Tuning an antibody Fv against a DUF4325 protein

The target is a DUF4325 domain-containing protein from Bacillales, with this sequence: MKISVKKVIDSNIAVSASKGELLFKEVSNALLQNDYVELDFSEITDLTTAFLNVAIGHLYKNFSSEELNEKLKLLNLDELDMYLVTQVIQRVKKNEEEEEEFKQLIKEVLDDGESSSY

The binder is an antibody Fv with a heavy chain (HC) and a light chain (LC), and it starts as: VH: QVQLQESGPGLVKPSQTLSLTCSFSGFSLSDEVSAVGWIRQPSGKGLEWLAHILGNDKKYYNPSLKSRLTISKDTSKNQVSLKITSVTAADTAVYFCAHLNVEFRKYDYWGQGTLVTVSS VL: DIQMTQSTSSLSASVGDRVTITCRASQSISSHLNWYQQKPGKAVKLLIYYASSLASGVPSRFSGSGSGTDYTLTISSLQQEDFATYFCQQRKSLPFTFGQGTKLEIK

In silico complex, binder last:
């Protein structure tokens, strides 16, 4: 399934979180129906991390990296725009790693309970 | 407050390697949307983009000079360096470093520039 | 490579004049154009990005317009501090390229 980013957000300018939510919903719906998704960035003139955090980054909260690597492709990005996408994805994965490490630390503290009785 | 400052040798002999350093403050290359670029200006002439380096160490060079250019960074020191090998009189210019906003592809903060003269 | 041409290398004007500086690209750049101001001994200053967006701290007398291959920088009422050299730059594709500059001088 090919999704035109310009058509979904009705703009050449992909800079806002609210426009990012429009794309996030469209892509999420397609992925939940087990479609393979190709996002076409043709005619997008400006692209920001505010848009990408919502449109792409938030997908990693609801879908695994393995699933997204298999089912989601981004088309027609130039080198600087792809750099921004890569940074957004890496930051989301890093935050998830750190969150899981913190949850495990808290669980270990709680499972050990109080140190021996008083 | 973003600031950039170039430092360089002032005078370089033909065929030698020109080395420049950009020291900056007010941003870090760990910032995902910041990069540092080098632009030069020969006396009385226009600006020529040379290279930029991104926070993930990706490097981009002007194809017309690519074989002679090396850009590098030291993120902990907030420094970016440029080397130009085999210099000639055509490399005589004022050299600027500048912050590149990657999202909007604009050089929004520049250093004051450093003059490099290539002369025997 | 996309070539940027500023056909006027030097322009004379008086304080209070309306000044227009032009820039042409060798192919369409879809408004991916910036304008810069340069004064001797000072850091280069960004004025306009994306053809018409005013950079932070830039006076409203500066404006940019154009599309496709043809772009203009306008100063609506020239001030003494506006005498400088002005460069356009395309940001559509690498290598980024600049116009040759237009020097604005006191008449």
């Amino acid at each position: 399934m090919k999704i035109s980013v310009k058509k979904v957000i009705d703009s050449n300018i992909a800079v806002s979180a609210s426009k990012g939510e429009l794309l996030f919903k469209e892509v999420s719906n397609a992925l939940l129906q087990n479609d393979y998704v190709e996002l076409d960035f043709s005619e997008i003139t400006d692209l920001t991390t505010a848009f990408l955090n919502v449109a792409i980054g938030h997908l990693y909260k609801n879908f695994s990296s393995e699933e997204l690597n298999e089912k989601l492709k981004l088309l027609n990005l130039d080198e600087l725009d792809m750099y921004l996408v890569t940074q957004v994805i890496q930051r989301v994965k890093k935050n998830e790693e750190e969150e899981e490490e913190f949850k495990q630390l808290i669980k270990e503290v709680l499972d050990d309970g109080e140190s021996s009785s008083y | 407050q973003v600031q950039l400052q170039e430092s360089g040798p002032g005078l370089v002999k033909p065929s030698q390697t020109l080395s420049l350093t950009c020291s900056f403050s007010g941003f870090s290359l760990s910032d995902e949307v910041s990069a540092v670029g080098w632009i030069r200006q020969p006396s009385g002439k226009g600006l020529e983009w040379l290279a930029h380096i991104l926070g993930n160490d990706k490097k981009y060079y002007n194809p017309s000079l690519k074989s002679r250019l090396t850009i590098s960074k030291d993120t902990s020191k907030n420094q970016v360096s440029l080397k130009i090998t085999s210099v000639t009189a055509a490399d005589t210019a004022v050299y600027f470093c500048a912050h590149l906003n990657v999202e909007f592809r604009k050089y929004d903060y520049w250093g004051q520039g450093t003059l490099v003269t290539v002369s025997s | 490579d996309i070539q940027m041409t500023q056909s006027t290398s030097s322009l004379s004007a008086s304080v209070g004049d309306r000044v227009t500086i032009t820039c042409r690209a060798s192919q369409s750049i879809s408004s991916h154009l910036n304008w810069y101001q340069q004064k001797p001994g000072k850091a280069v200053k960004l004025l306009i990005y994306y053809a018409s967006s005013l950079a932070s701290g830039v006076p409203s007398r500066f404006s940019g317009s154009g599309s496709g291959t043809d772009y203009t920088l306008t100063i609506s009422s020239l001030q003494q501090e506006d005498f400088a050299t002005y460069f356009c730059q395309q940001r559509k594709s690498l290598p980024f390229t600049f116009g040759q500059g237009t020097k604005l001088e006191i008449k």

The target's site combines loop residues, including I13, T45, D46 and T48, with helical ones, including T49, L80, Y83 and L84. The acidic D78, E79 and D81 flank L80. Numbering is sequential along each chain. Binder residues carry HC or LC, and residues without a prefix are the target's.

Each round mutates the baseline, the best design so far. All structures and outcomes reflect a computer model's view of the interface rather than laboratory measurements.

1. Q: Is HC G55→P/Y60→S affinity-enhancing, affinity-reducing or affinity-neutral?

A: Affinity-enhancing, by prediction, and both mutations enter the baseline. HC G55 only grazes Y83, whereas proline rests against it and may also stiffen CDR-H2. HC S60 gives up the tyrosine's contact with E79, and HC E32 loses its contact with T49. The proline is an appealing explanation, but neither mutation is tested alone.

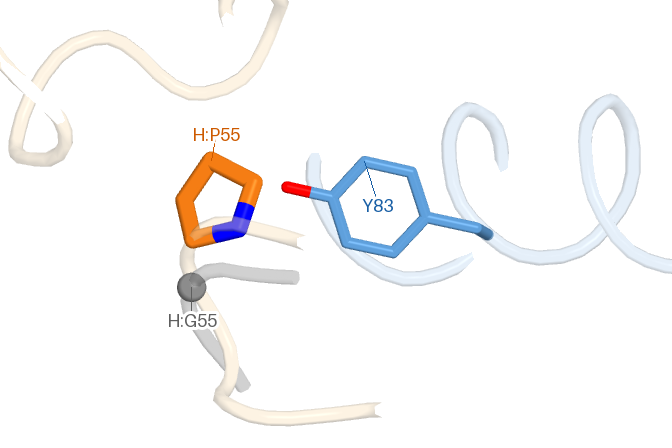
HC G55→P beside Y83, with the old side chain in gray, the new one in orange and target residues in blue. Throughout, dashed lines are the polar contacts of just the one model drawn; the text counts only contacts that most of the models share.

2. Q: What would you expect HC H52→V/E103→I to do to binding?

A: Weaken it greatly, the prediction says, so the baseline stays. HC H52 only brushes L80, but HC E103 lies against T48 and L84 and hydrogen-bonds to both the side chain and backbone of T49. Isoleucine's side chain cannot make those bonds. That is a plausible cause, although the double mutant cannot be placed reliably on the target.

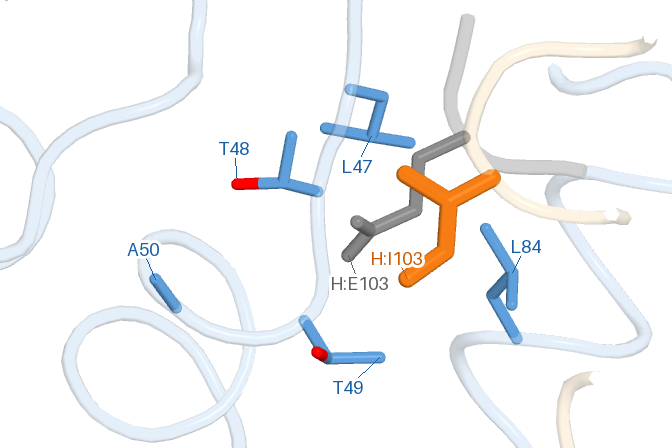
HC E103→I with T48, T49 and L84.

3. Q: Is HC N56→D/LC F96→Y bad news for binding?

A: No, it is predicted to be good news, and both mutations carry forward. Aspartate sits against Y83 as asparagine does, and either ring at LC 96 only skims L80. These unchanged contacts do not explain the gain.

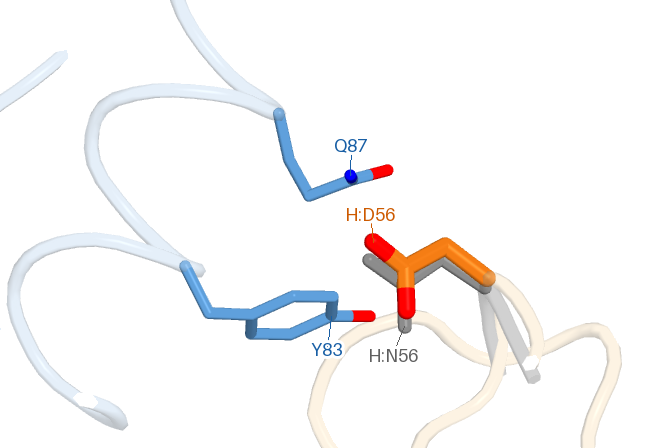
HC N56→D with Y83 and Q87.

4. Q: Compared with the baseline, does LC H32→Q improve binding?

A: Yes, predicted binding improves, and the mutation is kept. In the baseline, LC H32 has no stable contact, while glutamine settles against T45. LC Y50 also gains contact with I13, and LC R91 gains a hydrogen bond to the T45 backbone. A flexible, neutral side chain may help its neighbours fit these loops.

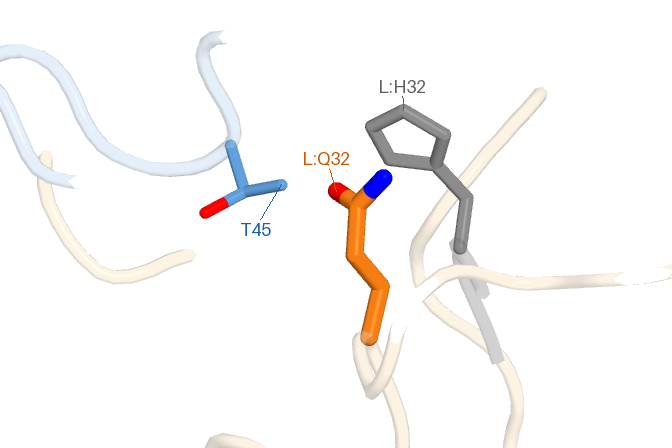
LC H32→Q beside T45.

5. Q: Is binding lost with HC D56→M?

A: Yes, predicted binding declines sharply, so aspartate stays. Both residues lie against Y83, leaving the contacts no help. This position may prefer a short polar side chain to a long, greasy one.

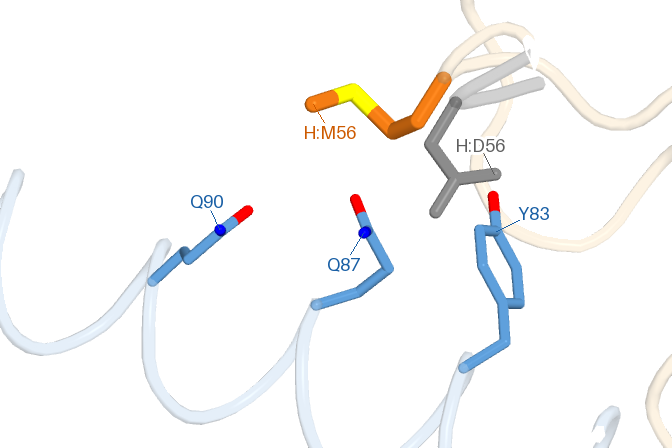
HC D56→M with Y83, Q87 and Q90.

6. Q: How would you categorise the effect of HC R105→K on affinity?

A: About neutral in the prediction, and the baseline keeps arginine. Lysine preserves the salt bridges to D78 and D81 and the contact with L80. A positive charge on a long stalk seems to serve in either form.

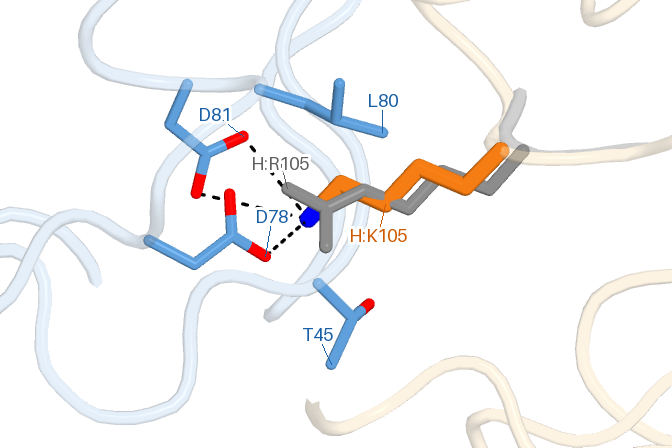
HC R105→K with D78, L80 and D81.

7. Q: What, if anything, should LC Y96→F do to binding strength?

A: It is predicted to strengthen it, so the original phenylalanine returns to the baseline. Both rings merely brush L80, and the contacts offer no reason for the preference. The result suggests that HC N56→D drives the gain in round 3, though the background has since changed.

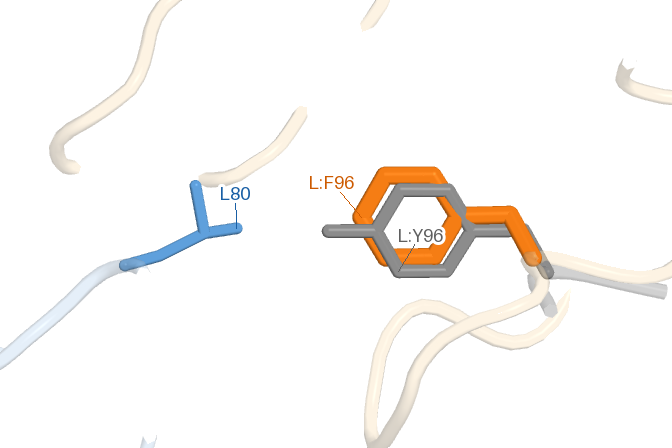
LC Y96→F near L80.

8. Q: Does HC P55→M/E103→M spell bad news for binding?

A: Yes, very bad news by prediction, and the pair is dropped. The variant has no dependable binding arrangement to inspect. It gives up both the rigid proline against Y83 and the carboxylate that bonds to T49, and either loss could be responsible.

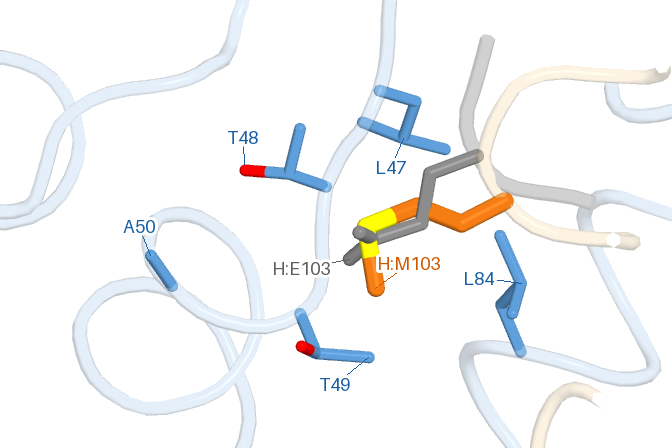
HC E103→M with T48, T49 and L84.

9. Q: Does the HC E103→Y version bind better than the baseline?

A: No, predicted binding declines, so glutamate stays. Tyrosine still meets T48 and L84 and hydrogen-bonds to T49, but misses the bond to the T49 backbone. HC E32 trades its Q87 contact for packing and a hydrogen bond at T49, while HC F104 loses T48. Glutamate's double hold on T49 appears to matter.

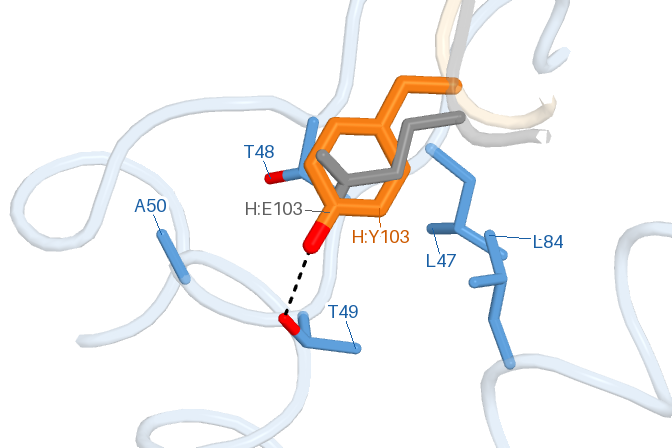
HC E103→Y with T48, T49 and L84.

10. Q: Does HC R105→I cost any binding?

A: Yes, computed binding falls steeply, and the mutation is discarded. The variant's placement is uncertain, but isoleucine cannot form arginine's salt bridges with D78 and D81. Taken with the tolerated lysine, this points to a need for positive charge and reach.

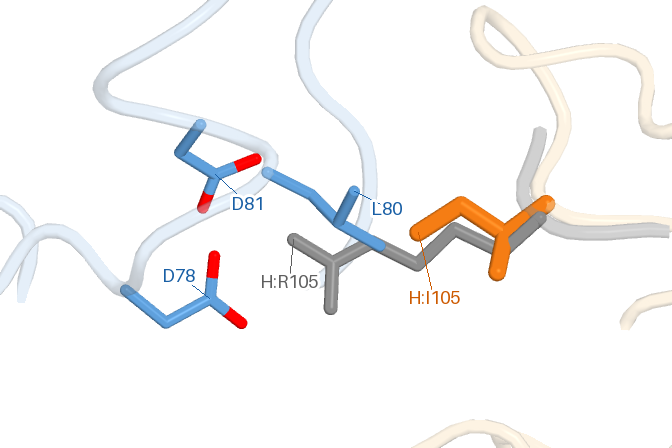
HC R105→I, overlaid on the earlier design's pose, with D78, L80 and D81.

11. Q: Does HC P55→W enhance affinity, reduce it or leave it alone?

A: It greatly reduces predicted affinity, so proline stays. Proline fits against Y83, whereas the tryptophan variant yields no trustworthy structure of the complex. The large ring may crowd the site, or the loop may need proline's constraint.

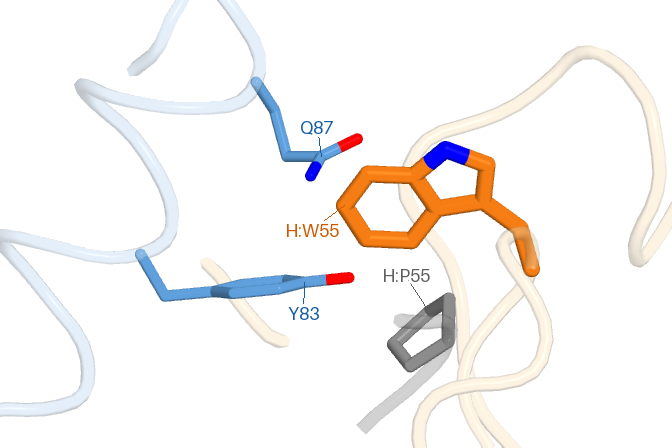
HC P55→W with Y83 and Q87.

12. Q: What would you expect from HC L54→I/LC Y50→L?

A: Weaker binding is predicted, and neither mutation is kept. HC I54 retains Y83 but loses L80. LC L50 retains I13 and meets D46, but gives up tyrosine's packing and hydrogen bond at T45. The altered branching, the missing phenol ring or both could account for the decline.

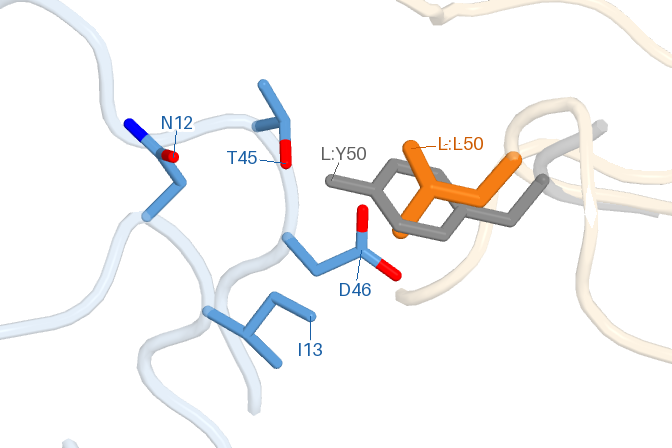
LC Y50→L with I13, T45 and D46.

13. Q: Is HC V102→L bad news for the binder?

A: Yes, modelled binding weakens, and valine stays. Valine touches L80, Y83 and L84 together, while leucine keeps only Y83. This hydrophobic patch seems to reward a compact shape over added bulk.

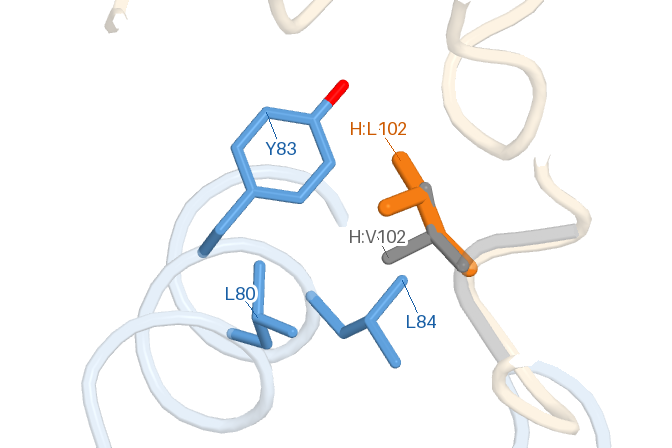
HC V102→L with L80, Y83 and L84.

14. Q: Against the baseline, is binding improved by LC Q32→R?

A: No, predicted binding declines sharply, and glutamine stays. Arginine loses the T45 contact and only grazes I44, while LC Y50 parts from I13. Its extra length or charge may unsettle the fit gained in round 4.

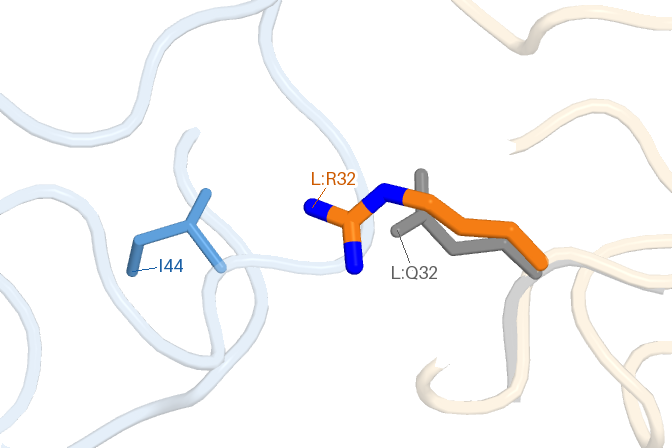
LC Q32→R near I44, with the old binder overlaid on the new pose.

15. Q: Is binding lost with HC L54→W/S60→K?

A: Yes, a large loss is predicted, and the baseline stands. HC K60 forms a salt bridge with E79, which serine hardly reaches, and HC W54 keeps leucine's contacts with L80 and Y83. However, HC P55 comes off Y83. Tryptophan's bulk may displace it, though the two mutations are not separated. An added salt bridge does not guarantee a better design.

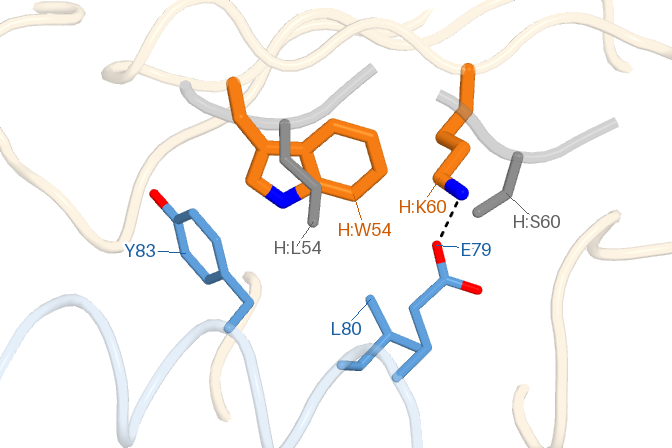
HC L54→W/S60→K with E79, L80 and Y83.

16. Q: Would you class LC R91→L/F96→H as enhancing, reducing or neutral for affinity?

A: Strongly reducing, by prediction, so both are dropped. LC L91 loses the salt bridge to D46 and the bond to the T45 backbone, while LC H96 skims L80 much as phenylalanine does. LC Q32 swaps its packing on T45 for a bond to that residue's backbone, and LC Y50 loses its I13 contact and T45 hydrogen bond. Removing arginine is the likelier cause, but histidine may contribute.

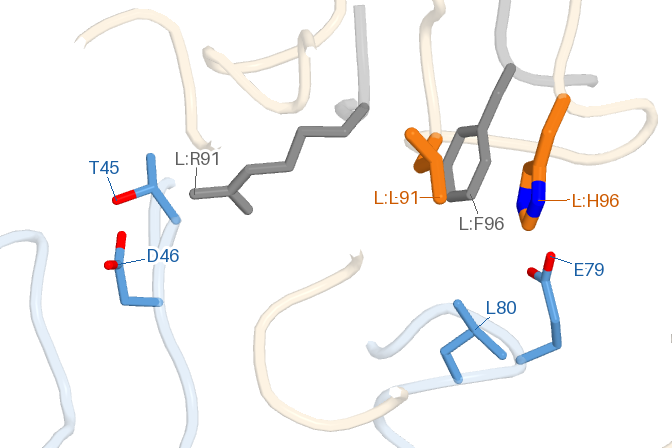
LC R91→L/F96→H with T45, D46, E79 and L80.

17. Q: What is HC P55→V/LC F96→L likely to do to binding?

A: Weaken it, according to the prediction, so the baseline is unchanged. Valine only brushes Y83 where proline rests against it, and LC L96 loses even the faint contact with L80. Looser packing at either place could explain the result.

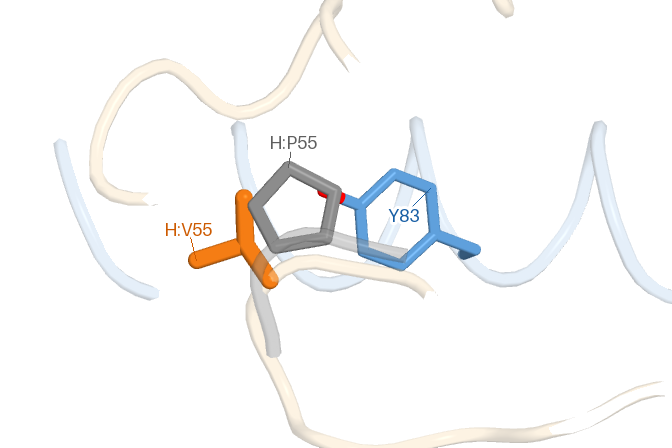
HC P55→V beside Y83.

The best design overall is the baseline from round 7, carrying HC G55→P/N56→D/Y60→S and LC H32→Q. It is predicted to bind far better than the starting design, with a confidently modelled interface. Its sequence is: VH: QVQLQESGPGLVKPSQTLSLTCSFSGFSLSDEVSAVGWIRQPSGKGLEWLAHILPDDKKSYNPSLKSRLTISKDTSKNQVSLKITSVTAADTAVYFCAHLNVEFRKYDYWGQGTLVTVSS VL: DIQMTQSTSSLSASVGDRVTITCRASQSISSQLNWYQQKPGKAVKLLIYYASSLASGVPSRFSGSGSGTDYTLTISSLQQEDFATYFCQQRKSLPFTFGQGTKLEIK

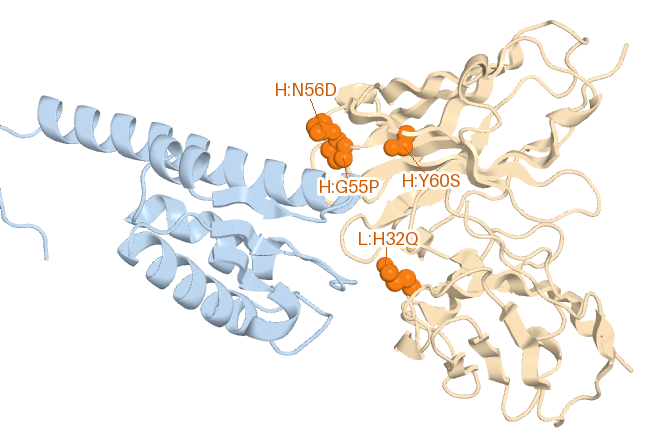
The whole final complex, with the target in pale blue, the binder in pale orange and the side chains that differ from the start as orange spheres.

What does this target want from a binder? On the helical patch of L80, Y83 and L84, the predictions favor closely fitting, modestly sized hydrophobic residues: HC L54, HC P55 and HC V102, with the short, polar HC D56 alongside.

Around that patch they favor matched polar partners. Glutamate at HC 103 holds T49 twice, next to HC F104 on T48, and arginine or lysine at HC 105 pairs with D78 and D81. HC E32 forms a salt bridge with the target's R91, though no round tests it. At the target's loops, the preferred set is neutral LC Q32 on T45, aromatic LC Y50 across I13 and T45, and positive LC R91 opposite D46.

The predictions argue against extra bulk at HC 55 or HC 102, methionine at HC 56, arginine at LC 32, and uncharged replacements at HC 103 or HC 105. They also discourage the replacements tried at HC 54, LC 50 and LC 91, although that evidence comes only from paired mutations.